Researcher: The target is a phage late-transcription coactivator: MNSKEFSLIIEDIVKRHKDMSYVDAIVKYCEENTIEVETTARLITKQLKEKIQHQSAQLNLLKGGKPGVLP

The starting binder is a nanobody: QVKLEESGGGLVQAGGSLRLSCAASERTYGLLIDAWFRQAPGAEREFVAVISVLFGDTYYADSVKGRFTISRDNAKVTVYLQMNNLKREDTAVYFCAVGRSYRMSTRPEGYDYWGQGTQVTVSS

Computed backbone of the complex, before any changes:
């Protein structure tokens, strides 16, 4: 599996599961396939990482920015 | 149920080094951040360092930047804290912590499981 294929799988999970974050989708995929979450790091494209970071920042802003939570 | 066990603490002279280890009893898919905190007598628990499981990104308290390094073993559920150039003010009980959040946090509330702590004492 390459990073392009991995990204398509994660995007499909997010599309099919209302309110699921990209990180939740990665964890779900790993759990269902008995894969260590750390091993997927090499499959995460720059674009997917940016989406994860953007989603995290948006959620923190919507909740009023909790102290100590890093971007 | 995740159990965390710290090791590697002890007595060390100022300027010396120690490496702390934190072993988890089991792999848990939802635990995405690992951190070290410390607590000196009479003080509140203080953030030291955090690492992201997915990205390997790290963040350090200003007081330890350039001296401490947090890392993970890719094949193990083990987190390390390499402490160099130790100072008397680094004397504390050091706790490892792991959290389900994908967002790194400098606050104890960001973490779901905690170890028992290991004492680090830095002498003159």

Where do they meet?

Modeller: Numbering each chain sequentially, the binder's CDR1 and CDR2 loops lie against a largely helical target surface including Val27, Glu38 and Ile52. CDR3 reaches target Ser56 and the loop from Gly68 to Leu70. These structures and binding effects, however plausible, are computed rather than measured.

Researcher: Binder Phe55 rests against target Ile44, Lys49 and Ile52, while Arg107 grazes target Pro67 and Gly68. How does p.Phe55Ser with p.Arg107Leu fare against the starting design?

Modeller: It is predicted to fare worse, so the start remains the incumbent, the best design so far. No reliable pose emerges. Serine probably cannot cover the hydrophobic patch, though either replacement could be responsible.

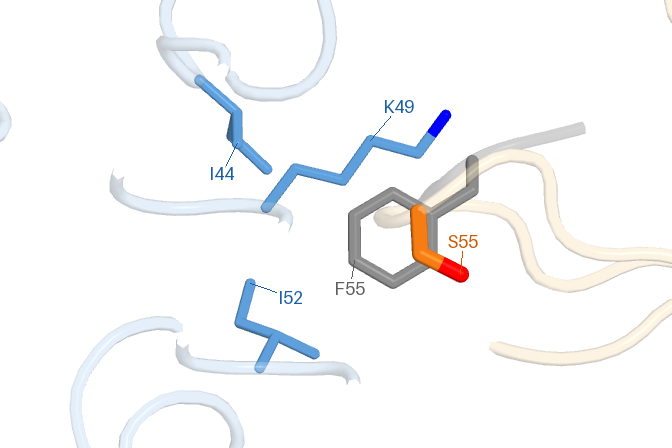
The p.Phe55Ser site, with the old side chain gray, the new one orange, and target Ile44, Lys49 and Ile52 blue. Dashes in these pictures mark polar contacts in a single prediction; the text follows the consensus of the predictions, so the two can differ.

Researcher: Binder Leu54 touches target Val37, beside Phe55 on its patch. If p.Leu54Asp and p.Phe55Tyr were made, would binding suffer?

Modeller: Yes, predicted binding would suffer greatly. The new contacts are uncertain, but burying a charge and a hydroxyl against hydrophobic side chains is plausibly costly.

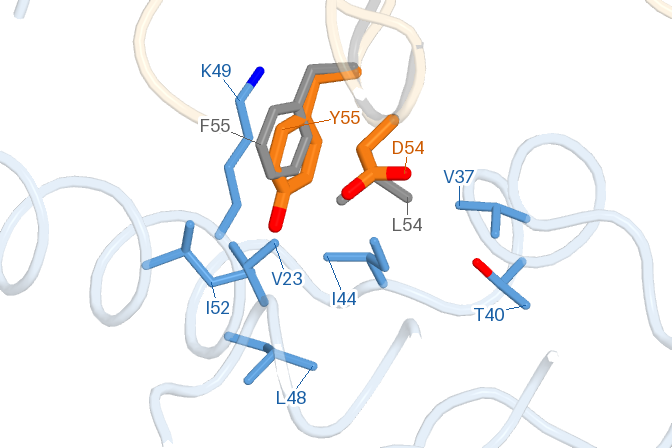
The p.Leu54Asp and p.Phe55Tyr variant laid onto the earlier pose, near target Val37, Ile44 and Ile52.

Researcher: Binder Asp57 brushes target Lys49, and Tyr59 leans on target Leu70. Does p.Asp57Tyr with p.Tyr59Ala show enhanced affinity?

Modeller: No, predicted affinity is diminished, with no dependable placement. Removing an acid near the lysine may hurt, as may reducing cover for the leucine.

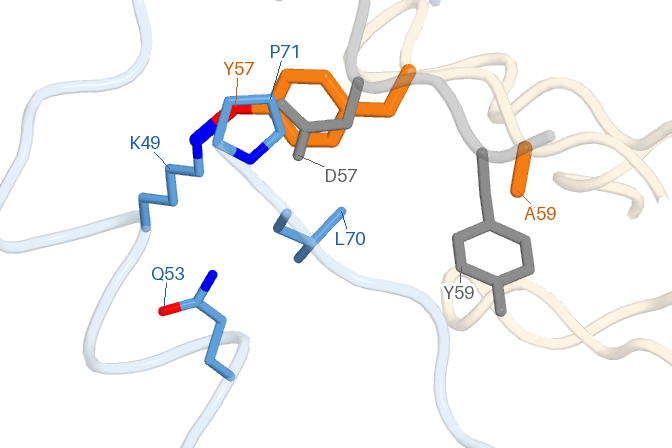
Replacements p.Asp57Tyr and p.Tyr59Ala beside target Lys49 and Leu70.

Researcher: Binder Gly30 skims target Val27, and Val53 meets target Glu38. How does p.Gly30Phe with p.Val53Asp fare?

Modeller: It fares worse in the prediction, and its pose is unresolved. Aspartate could repel the glutamate, while phenylalanine could crowd CDR1.

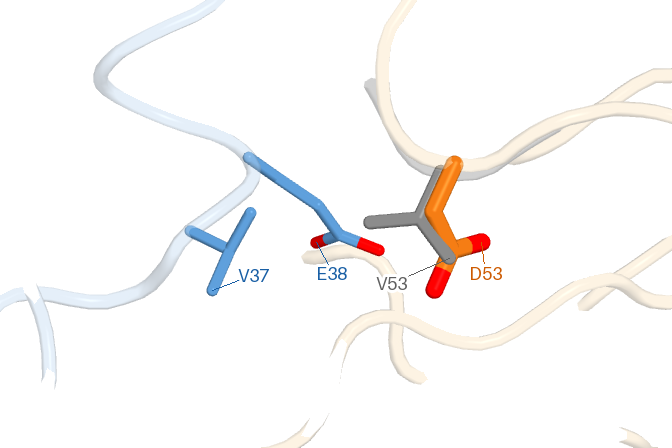
Replacement p.Val53Asp beside target Val37 and Glu38.

Researcher: Binder Tyr102 contacts target Val23, Ser56 and Leu59, and Asp57 lies near target Lys49. Would binding suffer with p.Asp57Phe and p.Tyr102His?

Modeller: Yes, modelled binding would suffer. No trustworthy pose explains why, but this is another setback involving an aromatic at binder position 57, hinting that the acid is useful.

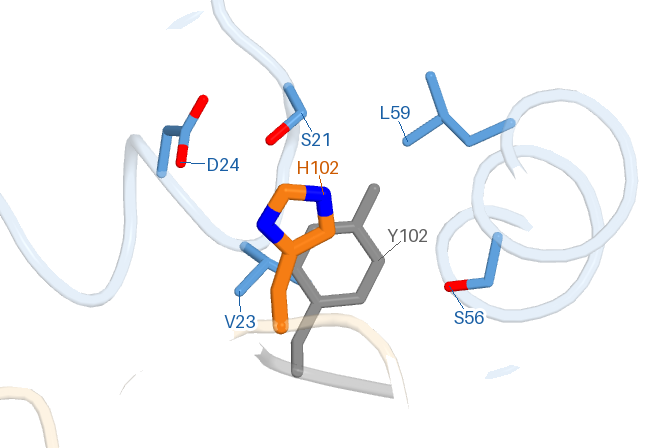
Replacement p.Tyr102His beside target Val23, Ser56 and Leu59.

Researcher: Binder Arg103 touches target Ser56 and Val69. Binder Met104 lies against target Leu70, their backbones hydrogen-bonded. Does p.Arg103Gly with p.Met104Ser enhance affinity?

Modeller: No, computed affinity is comparable, and the incumbent stays. The pose shifts, leaving both new residues just within reach of target Lys63. Binder Thr106 loses target Gly68 and Leu70, while Leu32 gains target Val23 and Val37. Extra helix contact may offset the lost grip on the loop.

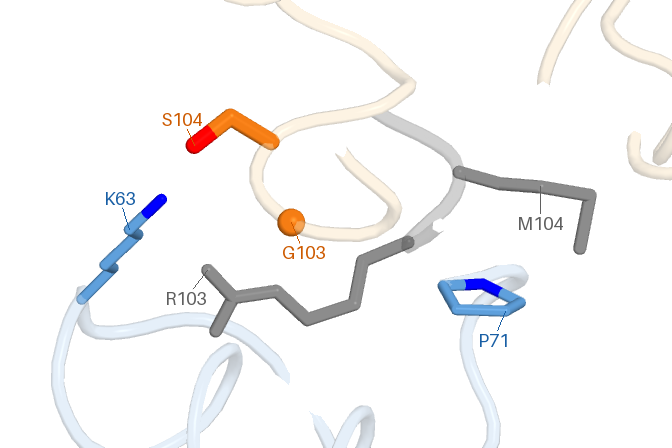
The p.Arg103Gly and p.Met104Ser sites near target Lys63 and Pro71, with the old binder laid onto the new pose.

Researcher: Binder Leu32 covers target Val27, and Leu54 meets target Val37. How does p.Leu32Gln with p.Leu54Ala fare?

Modeller: It is expected to fare worse. Its placement is unclear, but making one leucine polar and shortening the other probably weakens the hydrophobic fit.

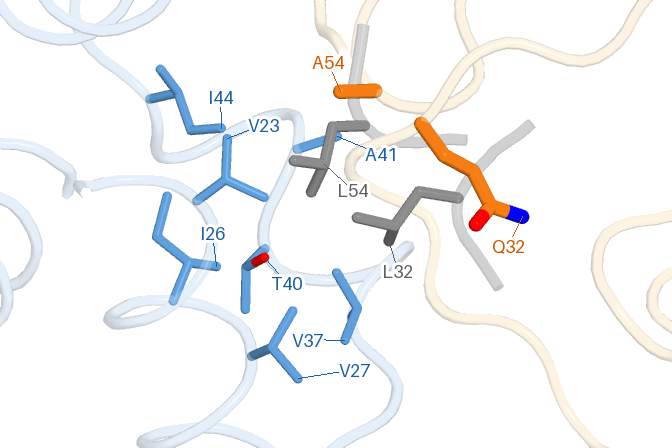
Replacements p.Leu32Gln and p.Leu54Ala near target Val27 and Val37.

Researcher: Binder Arg103 contacts target Ser56 and Val69, while Thr106 hydrogen-bonds to the backbone of target Gly68 and touches target Leu70. Would binding suffer with p.Arg103Pro and p.Thr106Val?

Modeller: No, it is predicted to hold steady, though neither is kept. Pro103 still meets target Ser56, Val106 has no lasting contact, and binder Tyr29 gains target Thr34. The threonine's bonds seem dispensable in this setting.

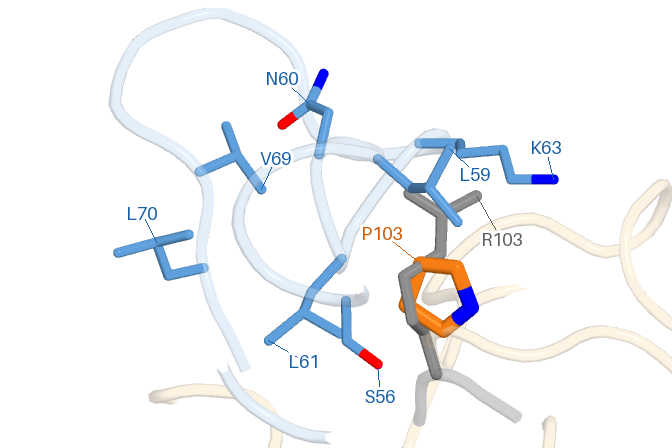
Replacement p.Arg103Pro near target Ser56 and Val69.

Researcher: Binder Tyr59 touches target Leu70, and Tyr102 spans target Val23, Ser56 and Leu59. Does p.Tyr59Thr with p.Tyr102Asn enhance affinity?

Modeller: No, predicted affinity is comparable, so the incumbent stands. Thr59 retains target Leu70 and Asn102 retains target Val23, suggesting that neither ring is essential.

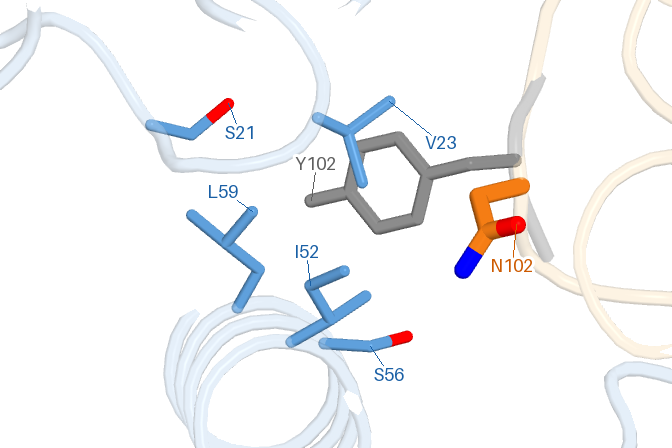
Replacement p.Tyr102Asn near target Val23, Ser56 and Leu59.

Researcher: Binder Tyr102 and Arg103 share target Ser56, with the arginine also reaching target Val69. How does p.Tyr102Asp with p.Arg103Leu fare?

Modeller: It is predicted to fare far better and becomes the incumbent. Asp102 keeps target Val23 and hydrogen-bonds to target Ser56. Leu103 fits against target Ser56, Asn60 and Val69, and binder Phe55 gains target Gln53. A short hydrogen-bond acceptor beside a hydrophobic side chain seems to suit this partly polar surface, but the credit belongs to the pair.

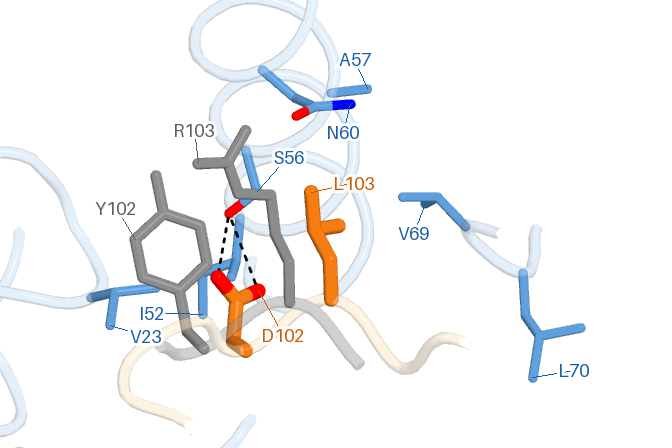
Replacements p.Tyr102Asp and p.Arg103Leu among target Val23, Ser56, Asn60 and Val69.

Researcher: Binder Val53 now touches target Val37 and Glu38, while Gly56 has no consistent partner. Would binding suffer with p.Val53Ile and p.Gly56Leu?

Modeller: No, predicted binding would actually improve, and both join the incumbent. Ile53 keeps the valine's partners, and Leu56 reaches target Glu38 and Ala41. The larger side chains probably bury more of that helix, though their contributions are not separated.

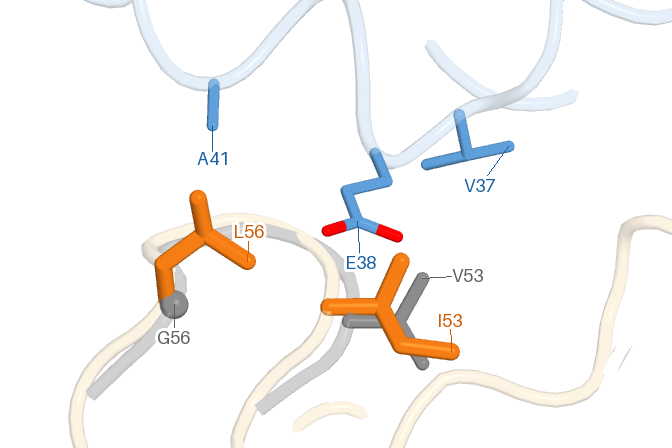
Replacements p.Val53Ile and p.Gly56Leu beside target Val37, Glu38 and Ala41.

Researcher: Binder Phe55 covers target Ile44, Lys49, Ile52 and Gln53, and Leu56 covers target Glu38 and Ala41. Does p.Phe55Met with p.Leu56Ser enhance affinity?

Modeller: No, computed affinity is greatly diminished. Met55 loses target Ile44, and the new serine makes no stable contact. Binder Leu54 picks up target Ile44 and Tyr59 gains target Pro71, but these apparently cannot offset thinner packing elsewhere in CDR2.

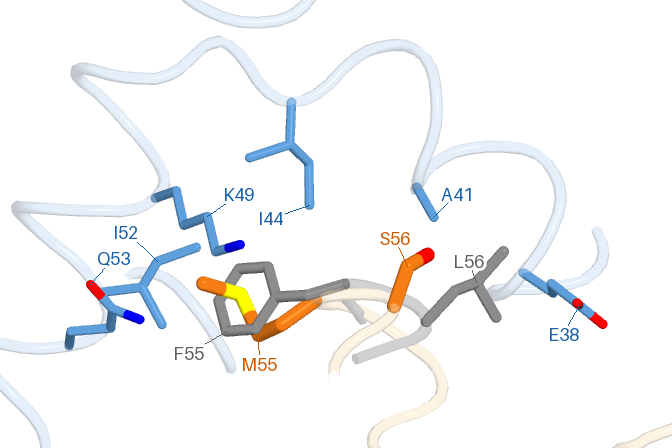
Replacements p.Phe55Met and p.Leu56Ser near target Ala41, Ile44 and Ile52.

Researcher: Binder Met104 has its backbone bond to target Leu70, and Arg107 now rests on target Gly68. How does p.Met104Phe with p.Arg107Val fare?

Modeller: It fares far worse in the prediction. Phe104 touches target Leu70 without the hydrogen bond, and Val107 has no regular partner. The rigid ring may disturb the backbone pairing, although losing the arginine could also matter.

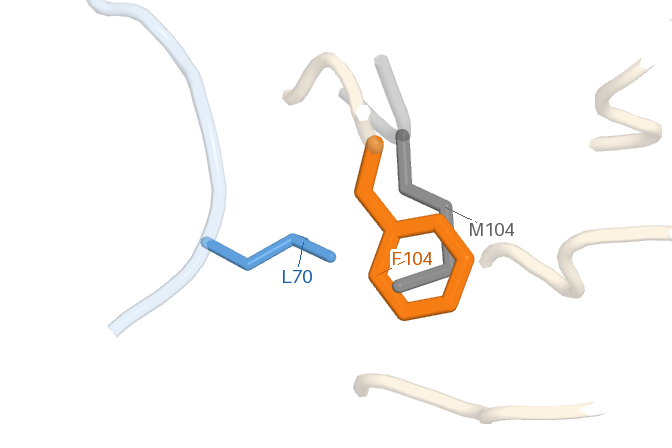
Replacement p.Met104Phe beside target Leu70.

Researcher: Binder Tyr59 meets target Leu70, and Arg107 meets target Gly68. Would binding suffer with p.Tyr59Trp and p.Arg107Phe?

Modeller: No, modelled binding would hold steady, and the incumbent stays. Both keep their partners, with Trp59 adding target Pro71 and Phe107 adding target Pro67. The contacts do not explain why this brings no gain.

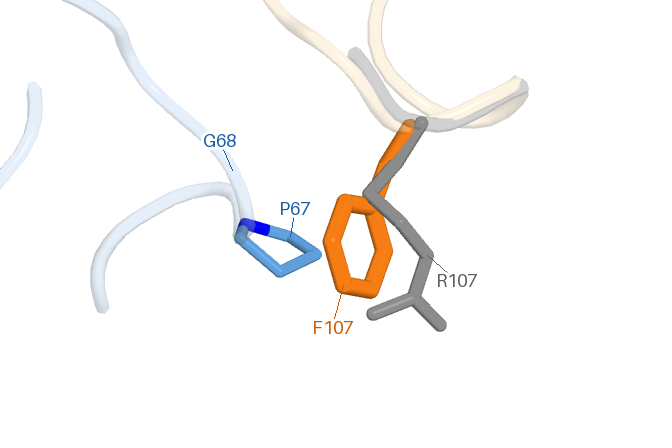
Replacement p.Arg107Phe beside target Pro67 and Gly68.

Researcher: Binder Asp102 hydrogen-bonds to target Ser56, and Met104 to target Leu70. Does p.Asp102Met with p.Met104Ile enhance affinity?

Modeller: No, predicted affinity is sharply diminished. Met102 touches target Val23, Ser56 and Leu59, and Ile104 touches target Val69, but both hydrogen bonds vanish. So does the backbone pairing of binder Thr106 with target Gly68. Hydrophobic contact seems a poor substitute for these bonds together.

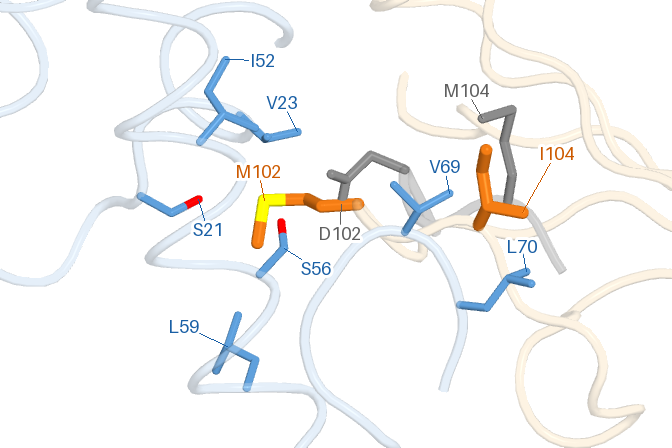
Replacements p.Asp102Met and p.Met104Ile near target Ser56, Val69 and Leu70.

Researcher: Binder Ile53 sits against target Val37 and Glu38, while Ser105 skims target Pro67 through Leu70. How does p.Ile53Glu with p.Ser105Leu fare?

Modeller: It is predicted to fare worse. Leu105 engages target Lys66 and Val69, but Glu53 only grazes the isoleucine's partners. Repulsion from target Glu38 would fit both this and the earlier aspartate trial at that position.

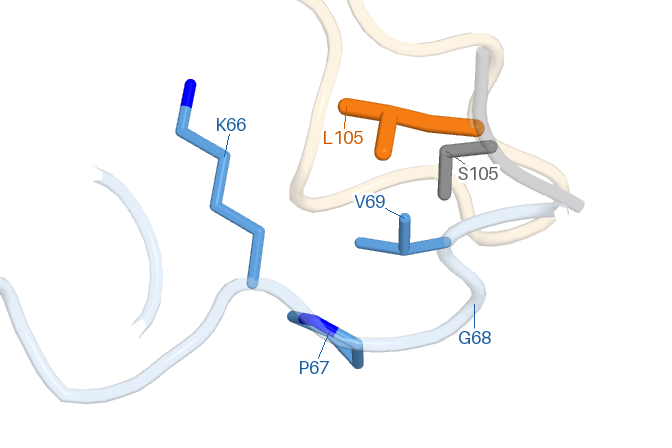
Replacement p.Ser105Leu beside target Lys66 and Val69.

Researcher: Binder Leu103 contacts target Ser56, Asn60 and Val69, and Ile53 contacts target Val37 and Glu38. Would binding suffer with p.Ile53Ala and p.Leu103Arg?

Modeller: Yes, computed binding would suffer badly. Ala53 hardly reaches target Glu38. Arg103 gains a hydrogen bond to the backbone of target Leu70 but loses target Asn60. Poorer packing at either position may be responsible.

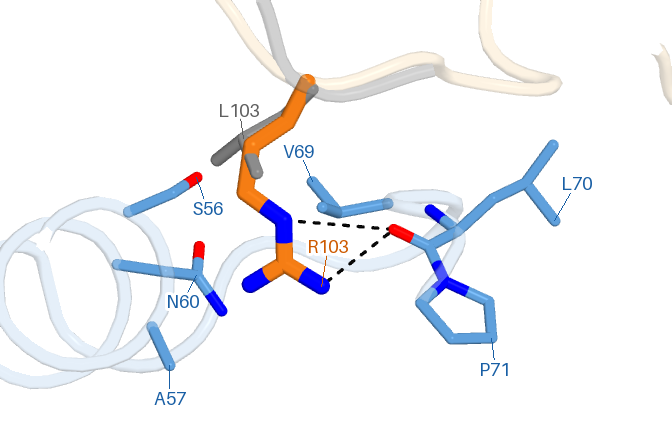
Replacement p.Leu103Arg near target Ser56, Asn60 and Leu70.

Researcher: Binder Leu54 now lies against target Val23 and Ile26, with Phe55 on the patch around target Ile44 and Ile52. Does p.Leu54Tyr with p.Phe55Glu enhance affinity?

Modeller: No, expected affinity is greatly diminished, and no convincing pose emerges. Tyrosine may crowd the helix, while glutamate would bring charge to a mostly hydrophobic patch.

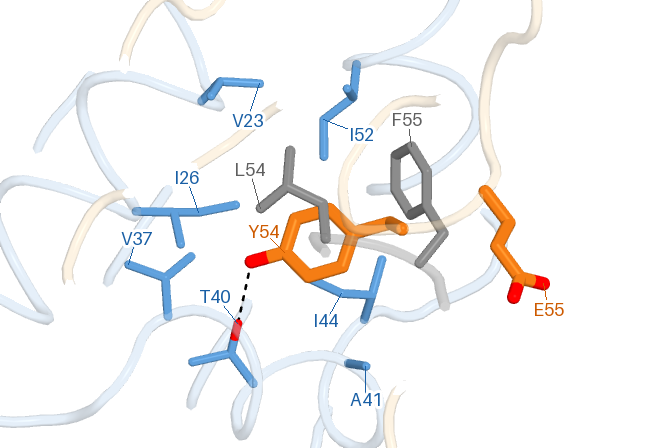
Replacements p.Leu54Tyr and p.Phe55Glu near target Val23, Ile26, Ile44 and Ile52.

Researcher: Which design is best overall?

Modeller: The incumbent carrying p.Val53Ile, p.Gly56Leu, p.Tyr102Asp and p.Arg103Leu is predicted to bind far better than the start, with moderate confidence in its interface. Its sequence is: QVKLEESGGGLVQAGGSLRLSCAASERTYGLLIDAWFRQAPGAEREFVAVISILFLDTYYADSVKGRFTISRDNAKVTVYLQMNNLKREDTAVYFCAVGRSDLMSTRPEGYDYWGQGTQVTVSS

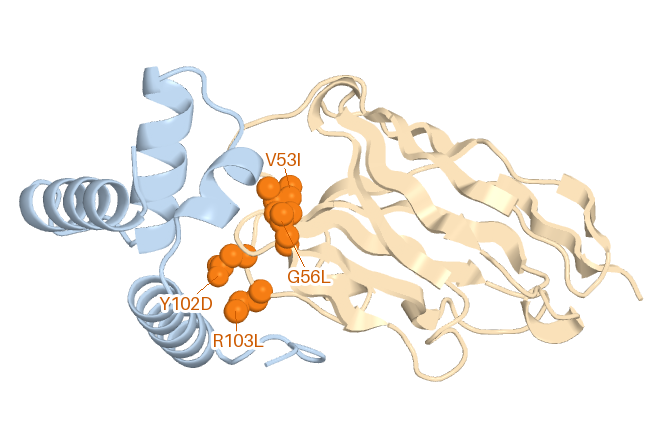
The whole final complex, with the target pale blue, the binder pale orange and the side chains that differ from the start as orange spheres.

Researcher: What does this target want from a binder?

Modeller: The predictions favor a hydrophobic CDR2 stretch of Ile53, Leu54, Phe55 and Leu56, supported by salt bridges from binder Asp57 to target Lys49 and from framework Arg72 to target Glu38. In CDR3, they favor Asp102 accepting a hydrogen bond from target Ser56, hydrophobic Leu103 beside it, and Met104 pairing its backbone with target Leu70. Binder positions 59 and 106 tolerate some change.

Because the replacements come in pairs, advice on single positions is inference. The predictions disfavor acids at binder positions 53 to 55, smaller side chains along that hydrophobic stretch, and aromatics at 57. They also disfavor phenylalanine or isoleucine at 104, where the backbone bond to the target loop is lost.